User: The target is the bacterial NIF system FeS cluster assembly NifU C-terminal domain-containing protein.

Target sequence: MEISEEKIRDILDSLEWLMDAHDSSAELVELKGNTAIIQLSGQCAVCDTNCIEDSLYQELPEAEFIFR

Starting minibinder: DPNPLELRLRRRVRRSSVRLVRREFLLTARAFVRFLRRKHGLRAVRFEARQSADGALVELFFRADNPPGPLSPKAIRTFRFFRAHLRRFLARQ

Backbone model:
């Protein structure tokens, strides 16, 4: 199944509450094939428990995510 | 309400973690309520964290009622994220 930027942004939108709870944000920077680069900002950017990673892989198990 | 968003999680945690568990739950529950009101309409919402007399058993309760109709797949998905996050967070405590 092919991954789209729209689908990734939709999943990120559904995680807005979690990022908001921690004064943070996440943004899709680039999608190359099945590899998505996600920019984290705020407290989650320095947290070792990337709060959205598990949810992203739960929805898109075939993708690879790089968090920066 | 035919389709409430409800969770009840009951977990024994380290006593030193109870305050952290309560804080994380209240932060994420309040943020999730803001999200529901903004994206999916207004709901009657209750949430609560309780602890046992010995202080180590924590019970987390959340319920959102009164959707104007059947819940969207997006609302259901977002609630599953909320529940999964809390389960993972509790497991680490």
């Amino acid at each position: 199944m092919e991954i789209s930027e729209e689908k990734i942004r939709d999943i990120l939108d559904s995680l807005e509450w979690l990022m908001d709870a921690h004064d943070s944000s996440a943004e899709l920077v680039e999608l190359k094939g099945n590899t998505a680069i996600i920019q984290l900002s705020g407290q989650c950017a320095v947290c070792d428990t990337n709060c959205i990673e598990d949810s992203l892989y739960q929805e898109l198990p075939e993708a690879e995510f790089i968090f920066r | 309400d035919p389709n409430p968003l409800e969770l009840r999680l009951r977990r024994r945690v380290r006593r030193s973690s109870v305050r952290l568990v309560r804080r994380e739950f209240l932060l994420t529950a309040r943020a999730f309520v803001r999200f529901l009101r903004r994206k999916h309409g207004l709901r009657a919402v209750r949430f609560e964290a309780r602890q046992s007399a010995d202080g180590a058993l924590v019970e987390l309760f959340f319920r959102a009622d009164n959707p104007p109709g059947p819940l969207s797949p997006k609302a259901i998905r977002t609630f599953r994220f909320f529940r999964a996050h809390l389960r993972r967070f509790l497991a680490r405590q």

Every structure and effect on binding here is a model's prediction, plausible perhaps, but not measured.

What does F35Q do in the binder's first helix?

Advisor: It is predicted to improve binding. Phe35 lies against the target's Trp17. Gln35 keeps that contact and adds hydrogen bonds to the target backbone at Asp13 and Trp17. A phenyl ring cannot make these bonds, so they probably account for the gain. This mutant becomes the parent.

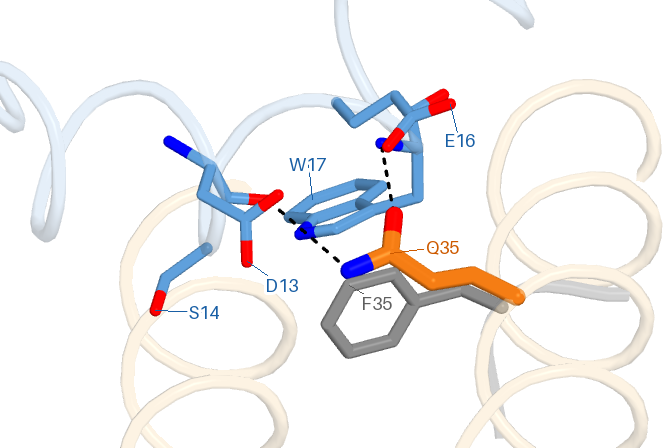
F35Q with target Asp13, Ser14, Glu16 and Trp17, showing the old side chain in gray, the new one in orange and target residues in blue. Each close-up shows one of several predicted models, with close polar atoms joined by dashes; a bond that most other predictions lack is treated as absent in the text.

User: What about F32L, a helical turn away?

Advisor: It ranks better and is carried forward with F35Q. Both Phe32 and Leu32 rest against the target's Trp17, so the contacts alone do not explain the difference. The smaller leucine may fit more comfortably beside the bulky indole ring.

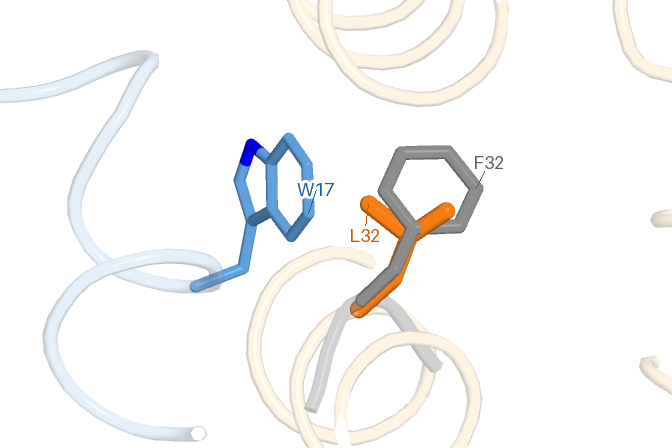
F32L beside target Trp17.

User: And H85Q, in the second helix?

Advisor: Predicted binding is unchanged, so the parent keeps His85. Glutamine touches the target's Trp17 and Leu18 just as histidine does, suggesting that this contact does not need a ring. Elsewhere, binder Arg77 is no longer near the like-charged target Lys7, with no evident benefit.

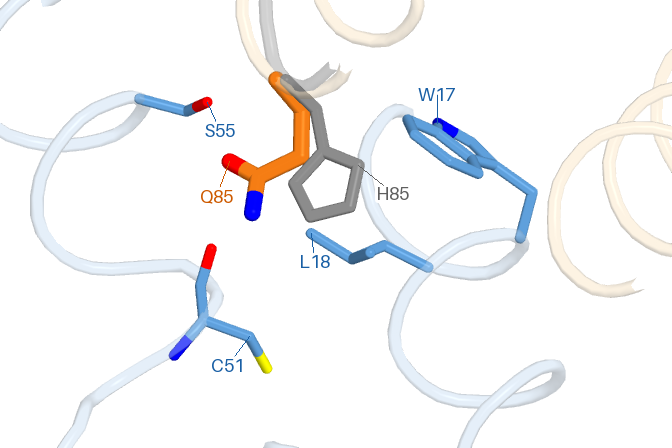
H85Q with target Trp17, Leu18, Cys51 and Ser55.

User: How does R34K fare in the first helix?

Advisor: It ranks about level with the parent and is not kept. Arg34 forms a salt bridge with the target's Asp20 in the starting design, but only grazes it in the parent. Lysine makes no lasting contact, and there is apparently little here to lose.

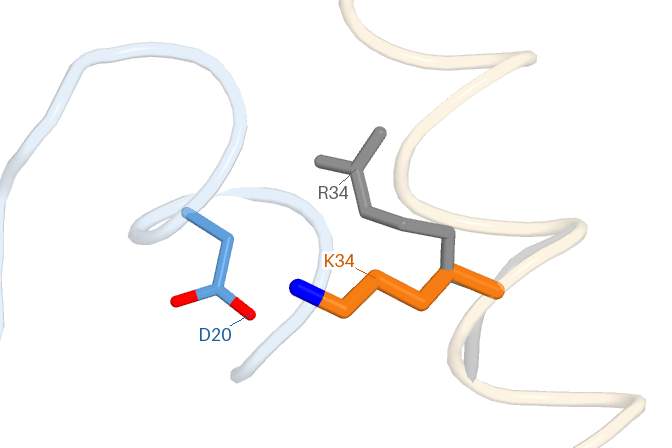
R34K near target Asp20.

User: What happens with F82I in the second helix?

Advisor: By the model, this mutant is about as likely to bind, so Phe82 stays. Isoleucine preserves the hydrophobic contact with the target's Trp17. Among other shifts, binder Arg34 regains its salt bridge to target Asp20, while binder His85 loses touch with target Leu18. These changes may offset each other.

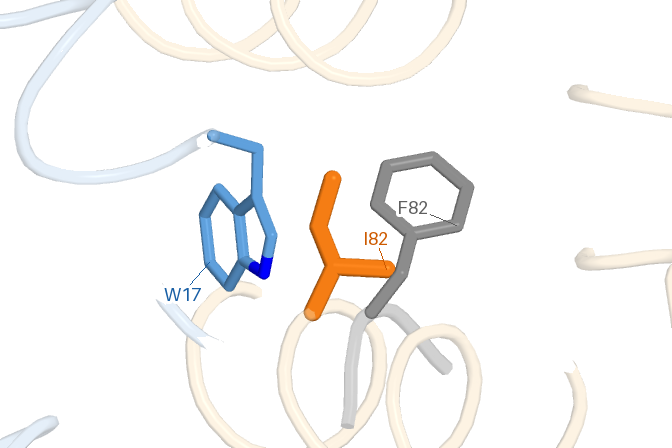
F82I beside target Trp17.

User: What does L27M do in the first helix?

Advisor: It makes no appreciable difference to predicted binding and is set aside. Leu27 only brushes the target's Ala21, whereas the longer methionine settles against it. A closer contact with so small a side chain seems to add little.

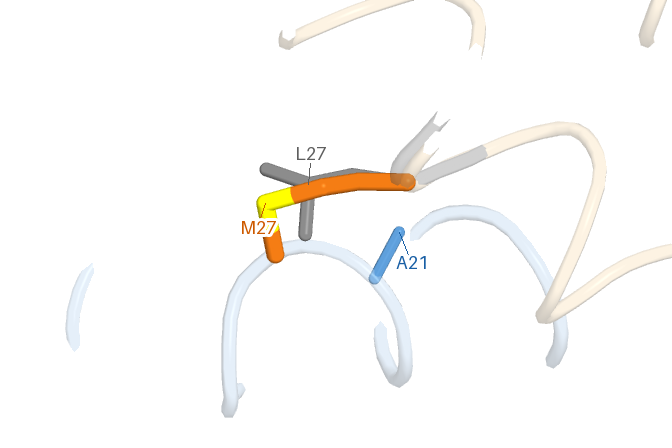
L27M near target Ala21.

User: And R77L, which removes a charge from the second helix?

Advisor: The ranking holds steady, and Arg77 remains. Arginine forms a salt bridge with the target's Asp10 and hydrogen bonds to that residue's backbone and to target Ser14, but also sits near the positive target Lys7. Leucine gives all this up and leans on target Glu59. Relief from repulsion, along with the new packing, may balance the lost polar bonds.

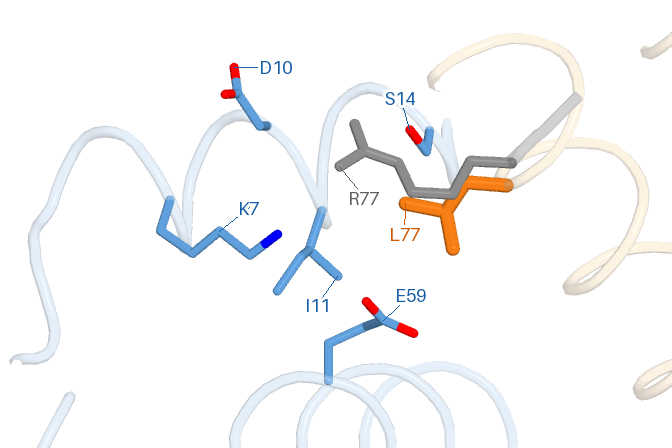
R77L with target Lys7, Asp10, Ile11, Ser14 and Glu59.

User: What about F81Y, one turn along?

Advisor: Predicted binding is essentially the same, so the mutation is dropped. Phe81 sits among the target's Ile11, Ser14, Leu15, Ser55 and Glu59. Tyrosine adds a hydrogen bond to Glu59 but loses the Ser55 contact. The new bond may only repay the cost of taking its hydroxyl out of water.

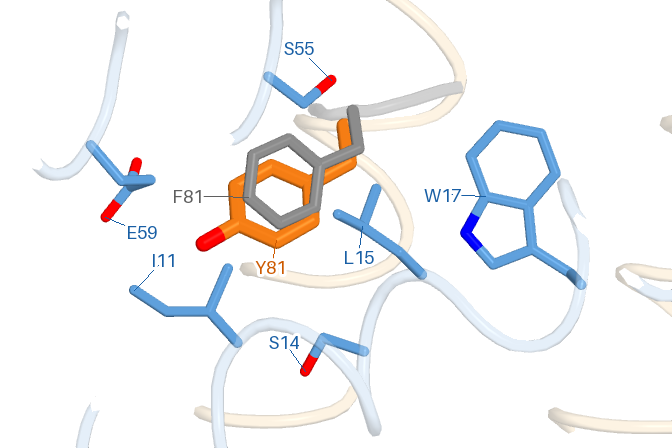
F81Y among target Ile11, Ser14, Leu15, Ser55 and Glu59.

User: How does T28I in the first helix compare?

Advisor: It ranks alongside the parent, which retains Thr28. Both of these branched side chains meet the target's Trp17 and Ala21. Making the position more hydrophobic brings no new partner, and the threonine hydroxyl appears dispensable.

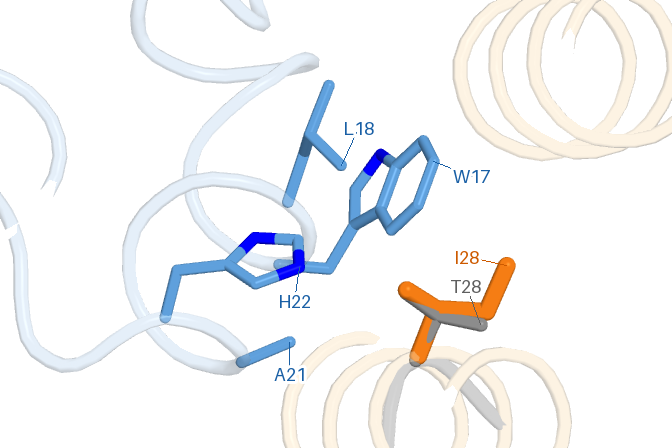
T28I with target Trp17, Leu18, Ala21 and His22.

User: And A31L, a larger side chain on the same helix?

Advisor: It is predicted neither to improve nor to impair binding, so Ala31 stays. Alanine already touches the target's Trp17 and Ala21, and leucine reaches Asp20 as well. Meanwhile, target Ala21 gains contact with binder Leu27 and loses it with binder Thr28. The added bulk seems to redistribute the packing without improving it.

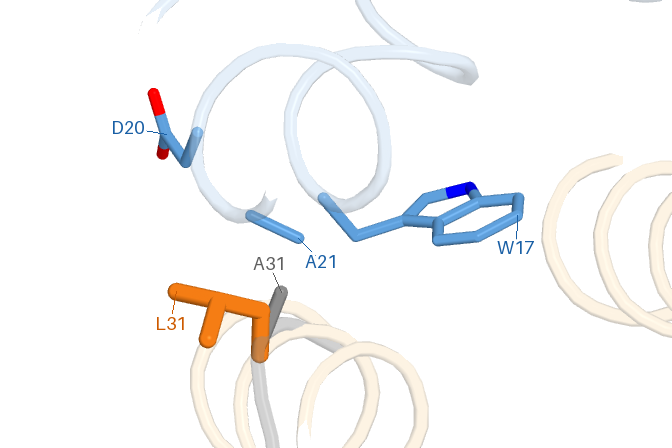
A31L with target Trp17, Asp20 and Ala21.

User: What if R77G removes that second-helix side chain altogether?

Advisor: Predicted binding is about unchanged, and glycine is not adopted. Arginine's bonds to the target's Asp10 and Ser14 disappear, as does its closeness to target Lys7. Binder Lys39 also loses its salt bridge to target Asp13, and binder Thr78 its hydrogen bond to Ser14. Glycine offers no persistent contact in return, so leucine's packing is probably not needed to explain R77L. Arginine's net contribution may simply be small.

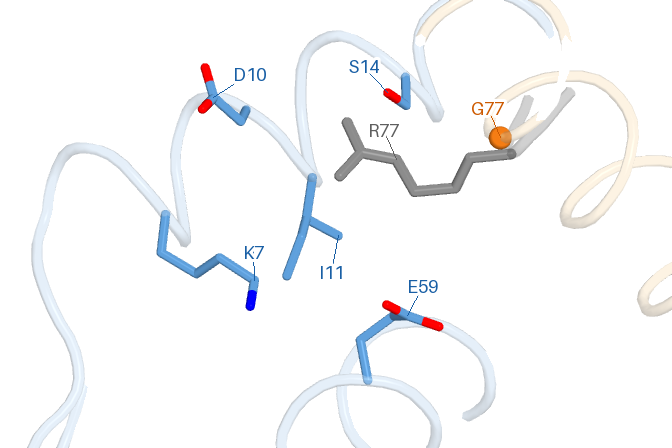
R77G with target Lys7, Asp10, Ile11, Ser14 and Glu59.

User: What does L27A do in the first helix?

Advisor: This mutant is no more or less likely to bind, by the model, and the parent stands. Alanine, like leucine, only skims the target's Ala21. Together with L27M, this suggests a peripheral position where size matters little.

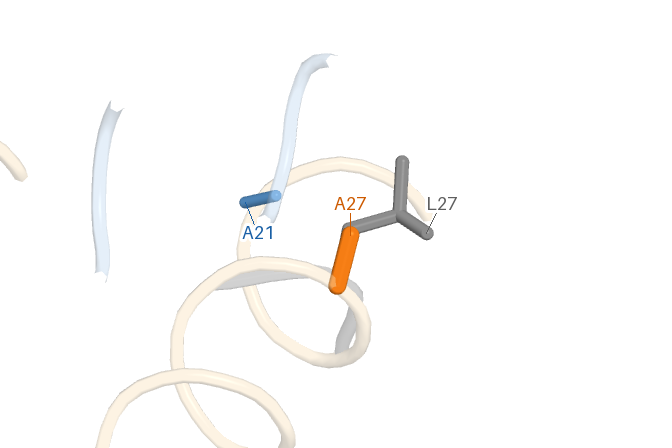
L27A near target Ala21.

User: And D65E, in the binder's third strand?

Advisor: It ranks about the same and is left out. Neither aspartate nor the longer glutamate engages the target in a sustained way, and the charge is conserved, so the interface presumably feels little of it.

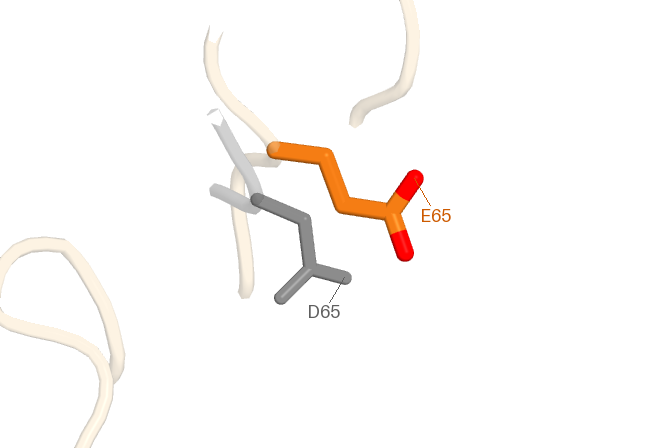
D65E on the binder, with no target residue close enough to be drawn.

User: How about K39A in the first helix?

Advisor: Predicted binding stays level, and Lys39 is retained. Lysine makes salt bridges to the target's Asp13 and Glu16 and a hydrogen bond to the Asp13 backbone, all of which alanine loses. Neighbors may compensate, since binder Arg34 pairs with target Asp20 and binder Gln35 shifts its packing from target Trp17 to Glu16. Surface salt bridges are also often worth little because water competes for the charges.

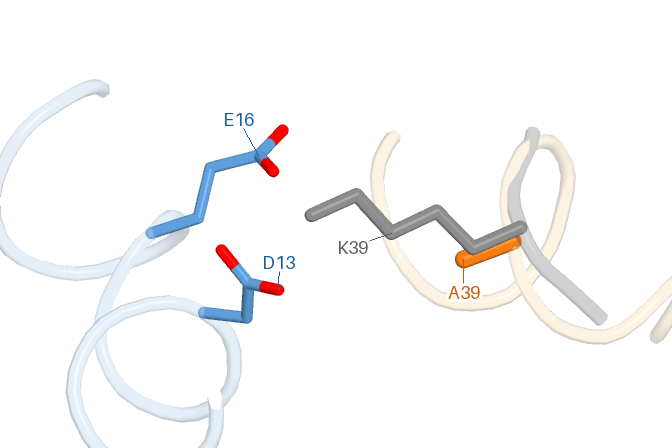
K39A with target Asp13 and Glu16.

User: What comes of H85L in the second helix?

Advisor: It roughly ties with the parent and is not carried forward. Leucine keeps histidine's contact with the target's Trp17 but exchanges target Leu18 for Cys51. As glutamine is also neutral here, the position appears to accept both polar and nonpolar side chains of moderate size.

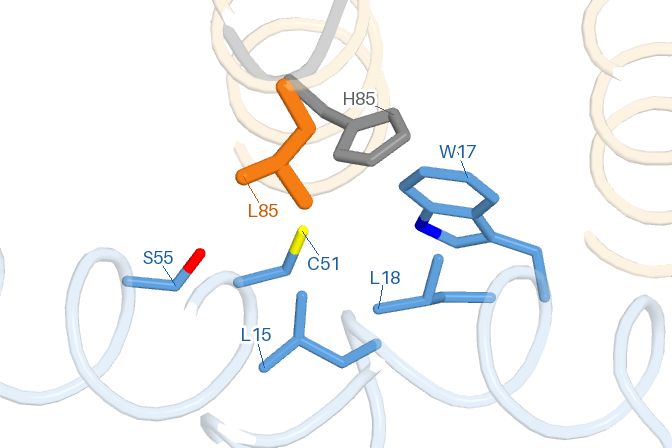
H85L with target Leu15, Trp17, Leu18, Cys51 and Ser55.

User: And L32M, back in the first helix?

Advisor: The model sees no real change in binding, so Leu32 remains. Methionine lies against the target's Trp17 as leucine does, while binder Ala31 and Arg34 pick up contacts with target Asp20. The result fits the idea that a nonaromatic hydrophobic side chain suits this spot better than phenylalanine.

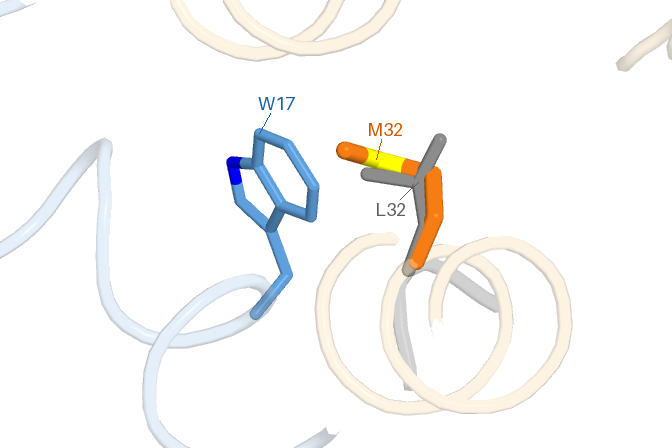
L32M beside target Trp17.

User: What does F81L do in the second helix?

Advisor: Predicted binding is improved, and this mutant becomes the parent. Leucine keeps phenylalanine's contacts with the target's Ser14, Leu15, Ser55 and Glu59 but no longer reaches Ile11, and binder Arg77 now rests against target Glu59. Since tyrosine brings no gain here, a smaller aliphatic side chain may fit between these target helices more easily than a ring, though the contacts do not establish that.

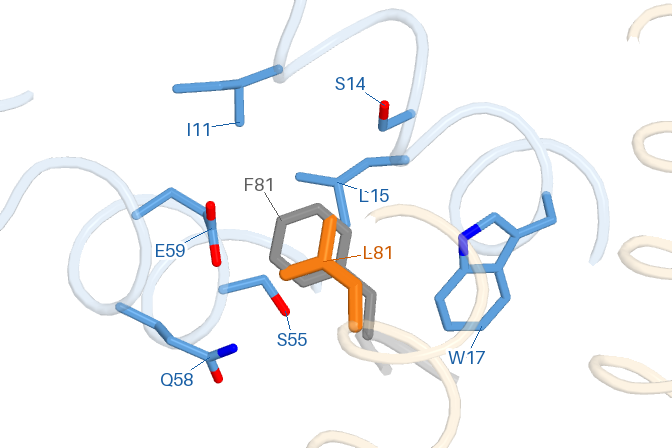
F81L among target Ile11, Ser14, Leu15, Ser55 and Glu59.

User: Which design ranks best overall?

Advisor: The one carrying F35Q, F32L and F81L. It ranks far better than the starting design, and its interface is predicted with confidence.

Final sequence: DPNPLELRLRRRVRRSSVRLVRREFLLTARALVRQLRRKHGLRAVRFEARQSADGALVELFFRADNPPGPLSPKAIRTFRLFRAHLRRFLARQ

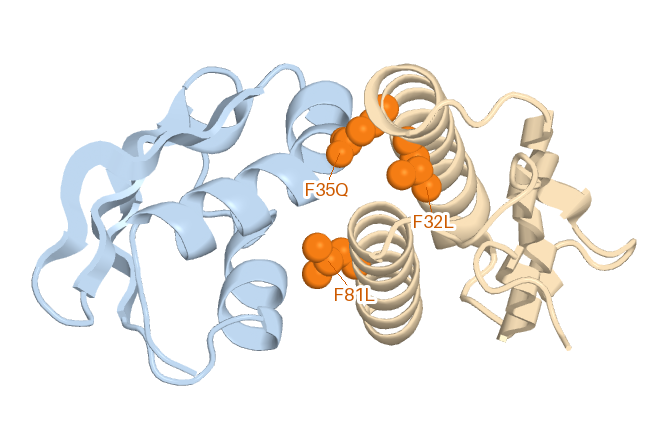
The final complex, with the target in pale blue, the binder in pale orange and the side chains changed by F32L, F35Q and F81L as orange spheres.

User: What does this target want from a binder?

Advisor: The predictions favor a pair of helices that surround the target's Trp17, using binder positions 28, 31, 32, 35, 82 and 85. Position 32 does best with leucine or methionine. Position 35 favors glutamine, which can both touch the indole and hydrogen bond to the target backbone. The others are more permissive, accepting threonine or isoleucine at 28, alanine or leucine at 31, phenylalanine or isoleucine at 82, and histidine, glutamine or leucine at 85. At the neighboring patch of target Ser14, Leu15, Ser55 and Glu59, the model prefers leucine at binder position 81.

Around this center, positive binder residues meet acidic target residues: Arg38 and Lys39 pair with Glu16, Lys74 with Asp10 and Asp13, Arg77 with Asp10, Arg80 with Glu59, and Arg88 with Asp54. Lys39 and Arg77 can each be replaced with little predicted cost, while the rest are untested, as is the hydrogen bond from binder Glu24 to target His22.

The predictions argue against phenylalanine at 32 and 35, and against either phenylalanine or tyrosine at 81. They also give no reward for extra reach or bulk at 27, 28 or 31. What they favor at 32, 35 and 81 is a smaller, nonaromatic side chain that keeps the main packing contacts.